# Substitutions in a nanobody against a bacterial phosphatidylinositol kinase

The surface this nanobody covers is a short, largely nonpolar helical stretch bordered by loops that carry acidic side chains. It belongs to a bacterial phosphatidylinositol kinase, and the target sequence may represent just one domain.

Target: MRSARILNHGQVAGLLEELLDGTFRFSYDPMYLASDKPPISLTLPKSEGPFVAPTLFPYFFGLLSEGSARELQVQTLNIDEDDTFGLLVATGEDTVGSVSIERLT

Starting nanobody: EVQLVESGGGLVQAGESLRLSCAASGSTSDIIVMGWYRQPPGKQREGVAAITSDGDADYAESVKGRFAISKANAKNTVYLQMNSLRPEDTAVYYCKVTTRDGQYWGQGTQVTVSS

Predicted structure:
């Protein structure tokens, strides 16, 4: 099981988890959920329960590097090209927009 | 529509404890998260703690380890246990409830911590 903290404008927004069976779970942080801040994506509306999916959520998948940048990450960081969680964390330092990713486990 | 009734505030000495309560009534089946905010004298209102209807909780850094939020589902009531109180915790404490349809605030309860 691997997990990462998702931040929006430096504030903790939620927790992304890859479970042992390879499914993904995303939960908003309670303080973020209680705030007036917008959801991180229209496809991940603010709600009390976790989102669960068999593959990385489209919003996060869209943050991954593509083309030659992704090939470089696979080569230099020794990350399987199918390891979308690993690629997401590797991309976290060079995020586009307000969202950043902090690996926890 | 949700109505909130806060209680449990008061004057205490530094190092003592208080427990705040907030009972929600009305259209409570749509509650997503309940929480506590506070407004210190002369400062802006700030978040203290929140708990989801599923029981997941988080806290402002300044109160972690000292405050505990909990809920009683059968009563739609949220509690804030405040331990090891400091003069800096002096504030008006507000209950806030977020539903699918809107956000609701209590009228506030004063907490004063004297040295």
């Amino acid at each position: 099981m691997r997990s990462a903290r998702i931040l929006n404008h430096g504030q903790v927004a939620g927790l992304l988890e890859e479970l042992l069976d390879g499914t993904f779970r995303f939960s908003y942080d309670p303080m973020y959920l209680a705030s007036d801040k917008p959801p991180i994506s229209l496809t991940l509306p603010k709600s009390e329960g976790p989102f669960v999916a068999p593959t990385l959520f489209p919003y996060f998948f869209g943050l991954l590097s593509e083309g030659s940048a992704r090939e470089l990450q696979v080569q230099t960081l020794n990350i399987d090209e199918d390891d979308t969680f690993g690629l997401l964390v590797a991309t976290g330092e060079d995020t586009v927009g307000s969202v950043s990713i902090e690996r926890l486990t | 529509e949700v109505q909130l009734v806060e209680s449990g505030g008061g004057l205490v000495q530094a190092g003592e404890s208080l427990r705040l309560s907030c009972a929600a009534s009305g259209s409570t089946s749509d509650i997503i998260v309940m929480g506590w905010y506070r407004q210190p004298p002369g400062k802006q209102r700030e978040g203290v703690a929140a708990i989801t209807s599923d029981g997941d909780a988080d806290y402002a850094e300044s109160v972690k380890g000292r405050f505990a939020i909990s809920k009683a589902n059968a009563k739609n009531t949220v509690y804030l246990q405040m331990n090891s109180l400091r003069p800096e915790d002096t504030a008006v404490y507000y209950c806030k409830v977020t539903t699918r349809d809107g956000q609701y605030w209590g009228q506030g309860t004063q907490v004063t911590v004297s040295s």

Residues are numbered sequentially along each chain, without an antibody numbering scheme. All structures and binding outcomes here are computer predictions, not measurements. Each design alters the best design so far and is compared with it.

## A57T

The binder's A57, in CDR2, only grazes the target's P30. What happens when it becomes threonine?

Predicted affinity falls. T57 still only grazes P30, so the contacts do not explain the loss. Alanine stays.

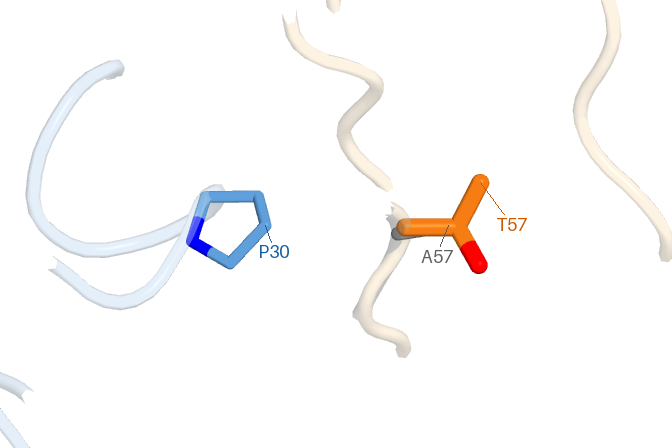
A57T beside target P30, with the old side chain gray, the new one orange and target residues blue. Only one of the repeated predictions is pictured each time, with dashes for its possible hydrogen bonds; a bond that most other predictions lack is treated as absent in the text.

## D56V and D58S

In CDR2, D56 rests against target P30, while D58 lies against target D29, P30 and M31. How do valine and serine compare with these aspartates?

The pair gives a predicted gain, and both are carried forward. V56 keeps the P30 contact. S58 touches P30 and hydrogen bonds to D29 and the backbone of M31. Replacing a like-charge encounter with a hydrogen bond plausibly helps, as may a nonpolar neighbor for proline, though the two contributions are not separated.

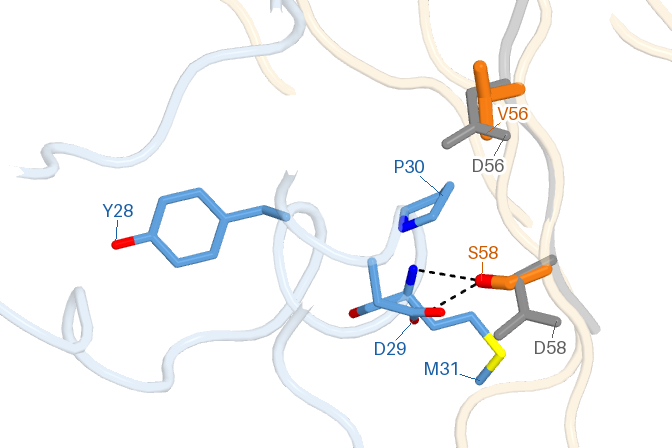
D56V and D58S with target Y28, D29, P30 and M31.

## S58L and K96N

S58 hydrogen bonds to target D29 and M31. In CDR3, K96 forms a salt bridge with target D36 and a hydrogen bond to the target's A34 backbone. What do leucine and asparagine do here?

The predicted loss is large, and the binder can no longer be placed reliably. Leucine has no hydroxyl, and asparagine lacks lysine's charge and reach, so either could be responsible.

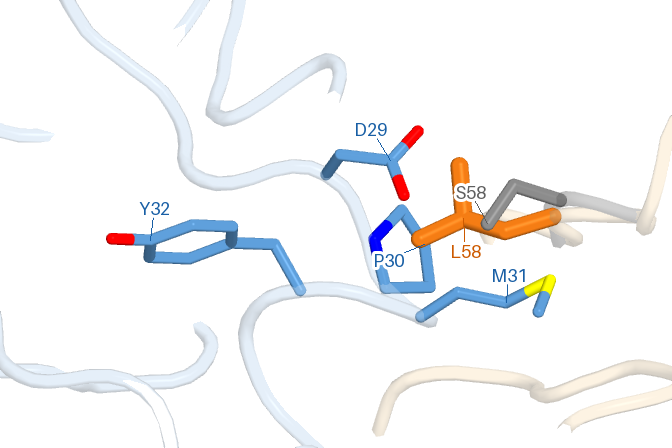
S58L laid onto the earlier pose, with target D29, P30, M31 and Y32.

## I51V and A57I

Both I51 and A57 in CDR2 make only glancing contact with target P30. What follows from shrinking one and enlarging the other?

This design is expected to be a weaker binder. V51 has no consistent target contact, and I57 remains marginal, although binder S53 gains a hydrogen bond to target E48. Both replacements tried at 57 are β-branched and might disturb the loop, but I51V could also contribute.

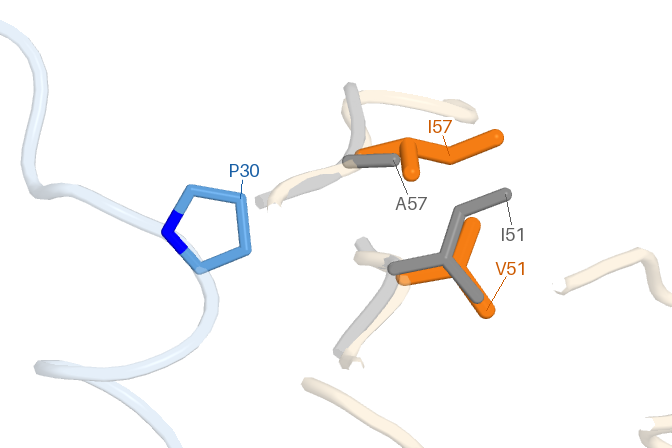
I51V and A57I near target P30.

## V33E and S58M

V33 in CDR1 sits against target L33 and A34, and S58 hydrogen bonds to target D29 and M31. How do glutamate and methionine fare?

The calculation strongly disfavors them and finds no dependable binding arrangement. Glutamate would put charge against a nonpolar patch, while methionine would forfeit serine's hydroxyl. Either may account for the result.

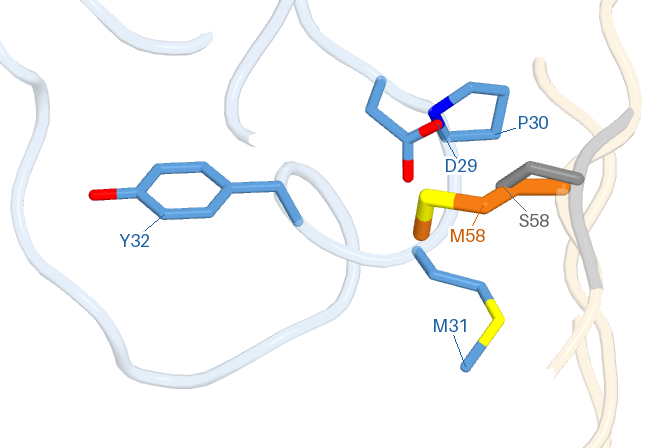
S58M laid onto the earlier pose, with target D29, P30, M31 and Y32.

## A50W

A50 in CDR2 nestles against target P30 and M31. What does tryptophan's broad ring do in its place?

Predicted affinity drops sharply, and the binder's position becomes uncertain. Alanine probably fills what little room there is, so a much larger side chain would hold the surfaces apart.

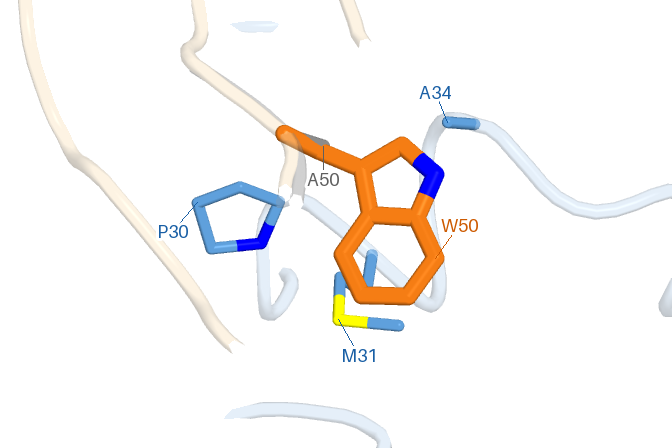
A50W laid onto the earlier pose, with target P30, M31 and A34.

## T52V and S58D

In the best design so far, T52 in CDR2 touches target P30 and E48, and S58 hydrogen bonds to D29 and M31. What comes of valine at 52 with aspartate restored at 58?

Predicted affinity is lower. V52 retains only the P30 contact. D58 lies against D29, P30 and M31 without serine's hydrogen bonds, and its negative charge is again close to D29, a likely source of repulsion.

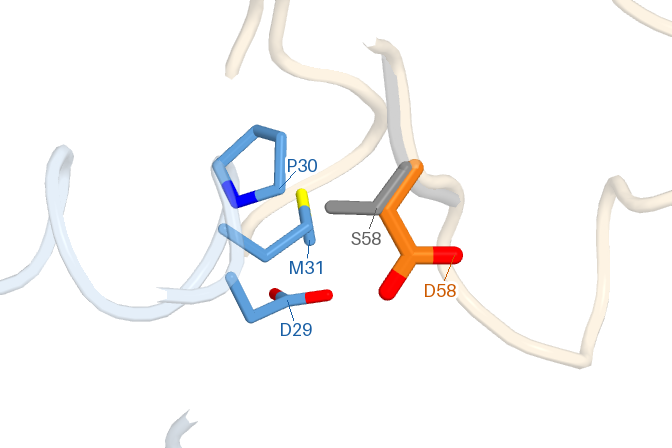
S58D with target D29, P30 and M31.

## T52V

What if T52, against target P30 and E48, becomes valine on its own?

Predicted affinity is essentially unchanged, and threonine stays. V52 touches both residues, and binder S53 gains a hydrogen bond to E48. Valine and threonine are similar in shape, so shape seems to matter more here than the hydroxyl. This also points to S58D as the main cause of the previous loss.

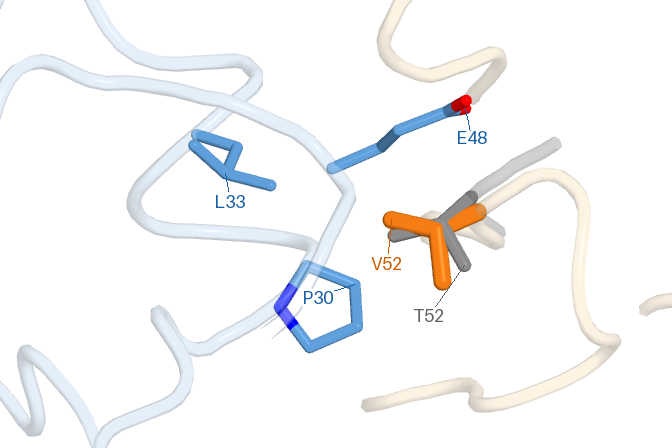
T52V with target P30, L33 and E48.

## T52Y

Tyrosine offers a hydroxyl on an aromatic ring. How does it compare with T52 against target P30 and E48?

It is expected to make a far weaker binder. The nanobody adopts a different pose, with Y52 against target R5, V12 and L104 and hydrogen bonded to D29. The ring probably cannot fit the space that accepts threonine or valine.

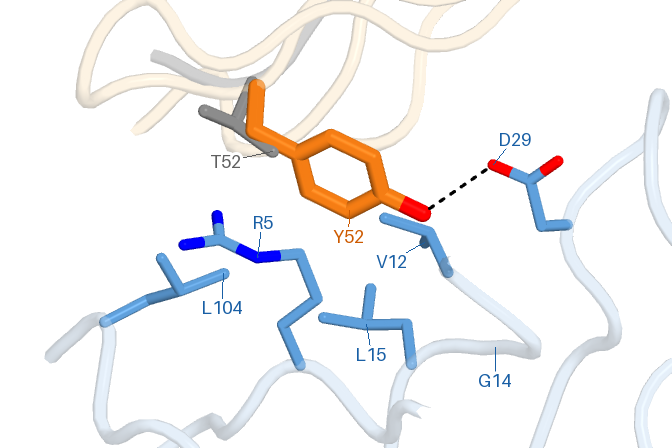
T52Y with the old binder laid onto the new pose, near target R5, V12, D29 and L104.

## S58R

S58 touches target P30 and hydrogen bonds to M31 and the acidic D29. What is the effect of a positively charged arginine?

The result is a large predicted loss, with no trustworthy placement of the binder. Opposite charges can attract, but arginine is probably too long to reproduce serine's close hydrogen bonds.

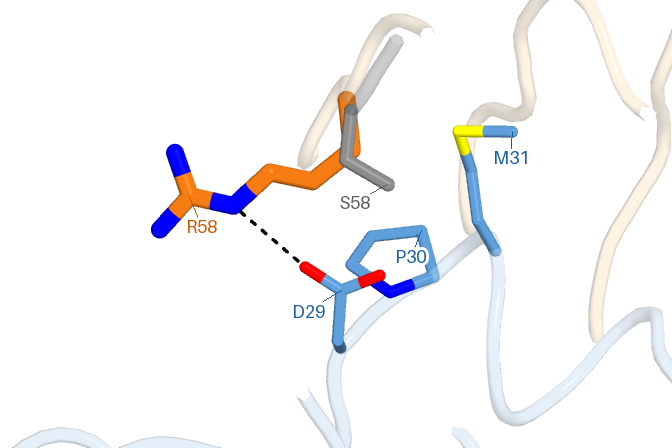
S58R with target D29, P30 and M31.

## D54L

D54 in CDR2 brushes target E48 and G49. What changes with leucine?

Predicted affinity rises, and L54 joins the best design so far. It settles against E48, although binder I32 loses contact with target S47. Leucine likely helps by covering the hydrocarbon part of the glutamate side chain and removing a negative charge from its vicinity.

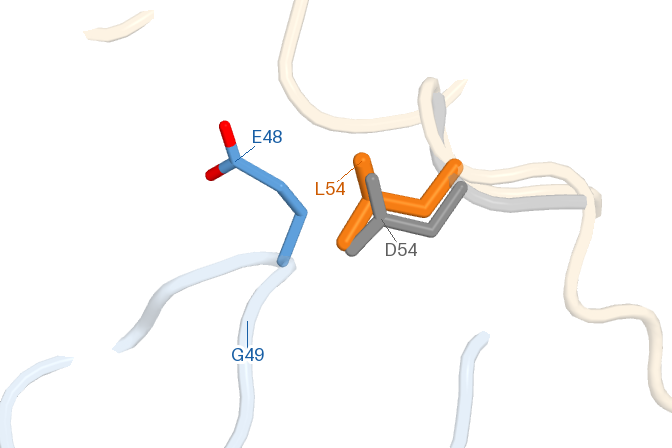
D54L with target E48 and G49.

## T98V and Q103S

In CDR3, T98 lightly touches target L33 and A34, and Q103 hydrogen bonds to target D36. How do valine and serine perform?

The calculation favors the pair, and both are kept. V98 rests against A34, while S103 has no lasting target contact. Binder I32 regains target S47, and binder V33 now reaches P30. Closer nonpolar packing may outweigh the lost hydrogen bond, but neither substitution is tested alone.

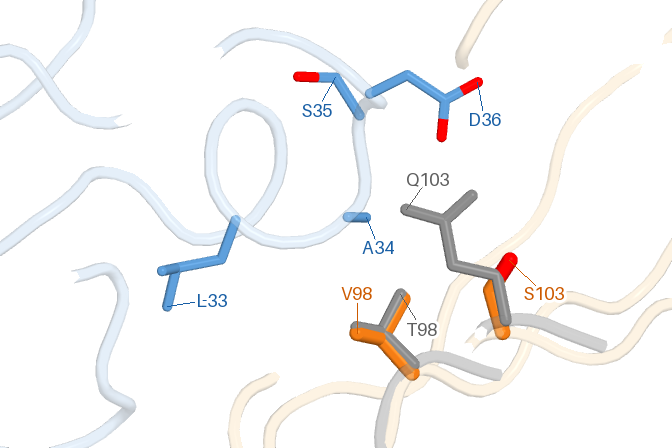
T98V and Q103S with target L33, A34, S35 and D36.

## I31K and S53H

I31 in CDR1 and S53 in CDR2 both skim target E48. What do lysine and histidine bring to this acidic neighbor?

They bring a predicted loss. K31 finds no stable partner, and H53 still only skims E48. Binder I32 loses E48 and binder V33 loses P30, suggesting that existing packing loosens with no salt bridge to compensate.

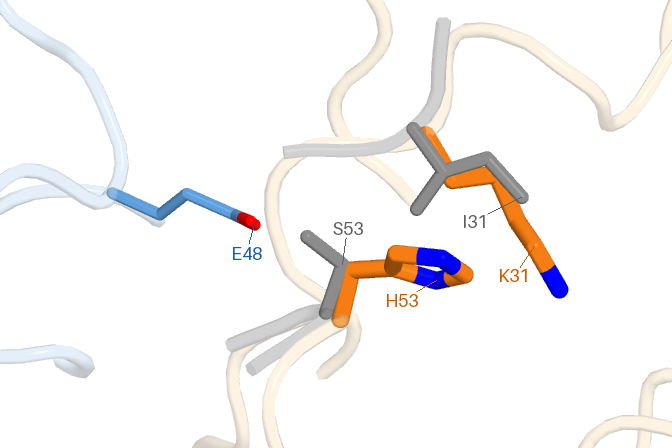
I31K and S53H near target E48.

## T52Y and K96H

T52 touches target P30 and E48, while K96 bonds to target D36 and the A34 backbone. What happens with a ring at each position?

Predicted affinity is far lower, and no convincing pose emerges. T52Y alone already gave a large predicted loss. Histidine, shorter and mostly uncharged, probably cannot replace the salt bridge, but its share is unknown.

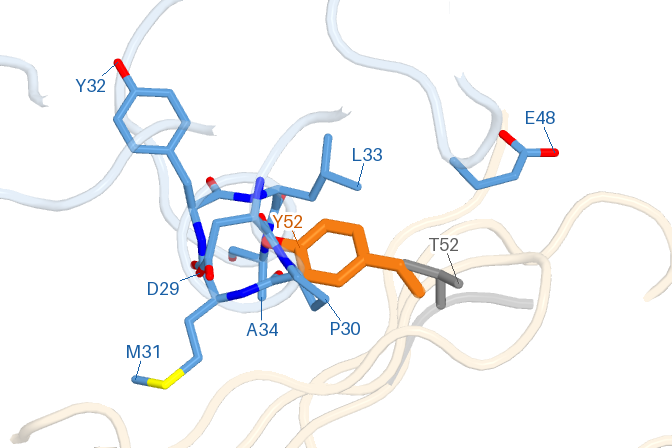
T52Y laid onto the earlier pose, with target residues including D29, P30, M31 and E48.

## S58V

S58 hydrogen bonds to target D29 and M31 beside P30. How does compact, nonpolar valine compare?

Predicted affinity falls steeply. V58 touches P30 and M31 but makes neither hydrogen bond, and binder V33 loses P30. Together with the other replacements at 58, this suggests that the site needs both serine's small size and its hydroxyl.

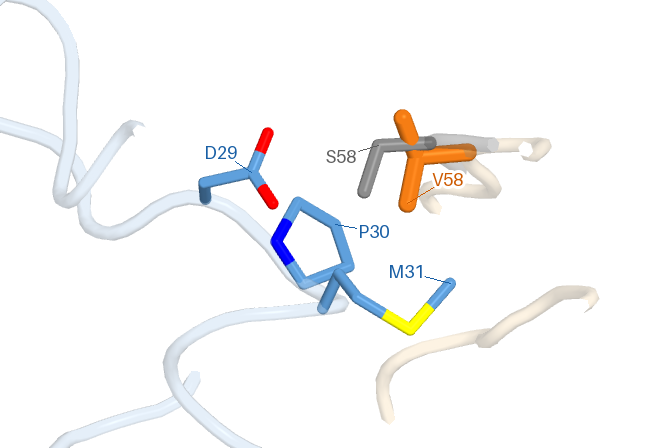
S58V with target D29, P30 and M31.

## I32Y and K96Y

I32 in CDR1 lies against target S47 and E48, and K96 bonds to target D36 and the A34 backbone. What do two tyrosines do?

The design is strongly disfavored by the calculation. Binder Y32 touches target L33, K46 and S47, while Y96 touches A34 without either of lysine's bonds. Binder V33, L54 and V98 lose their contacts with P30, E48 and A34, respectively. The lost salt bridge and added bulk could both contribute.

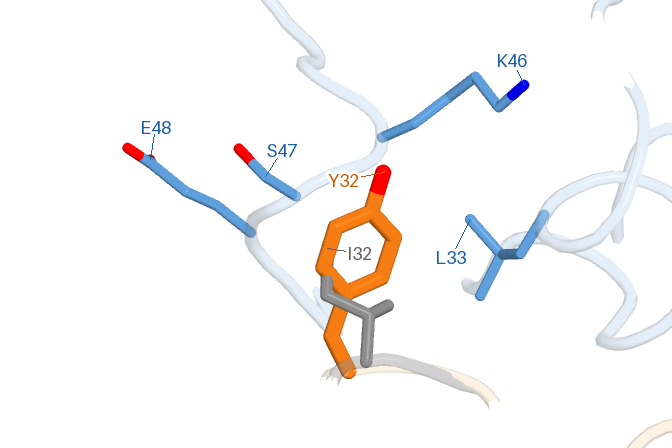
I32Y with target L33, K46, S47 and E48.

## The overall best design

The best design carries D54L, D56V, D58S, T98V and Q103S. It is expected to be a much stronger binder than the starting nanobody, and its interface is modelled with confidence.

Final nanobody: EVQLVESGGGLVQAGESLRLSCAASGSTSDIIVMGWYRQPPGKQREGVAAITSLGVASYAESVKGRFAISKANAKNTVYLQMNSLRPEDTAVYYCKVVTRDGSYWGQGTQVTVSS

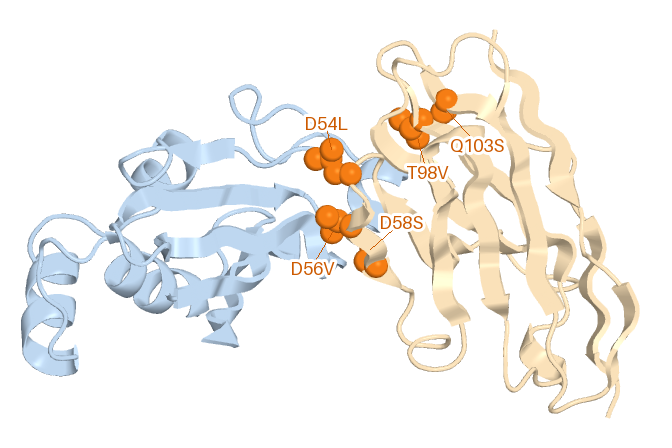
The final complex, with the target pale blue, the binder pale orange and side chains that differ from the start as orange spheres.

## What this target wants from a binder

The predictions favor compact side chains over the target's helical P30, M31, L33 and A34. The binder supplies V33, A50, V56 and V98, with threonine or valine at 52. Near the target's S47–E48 loop, binder I32 provides nonpolar contact, and leucine is preferred to aspartate at 54.

Polar contacts border this patch. Serine is the favored residue among those tried at 58, hydrogen bonding to target D29 and the M31 backbone. Binder K96 pairs with target D36 and the A34 backbone. Every design replacing it has far lower predicted affinity, though each also carries another substitution. Binder Y37 hydrogen bonds to the A34 backbone and R100 forms a salt bridge with target E48, but neither is varied.

The calculations argue against large rings at 50 and 52, threonine at 57, aspartate close to target D29 or E48, and long or nonpolar side chains at 58. Adding positive charge near a target acid is not enough in itself: the favored side chains also fit the space available.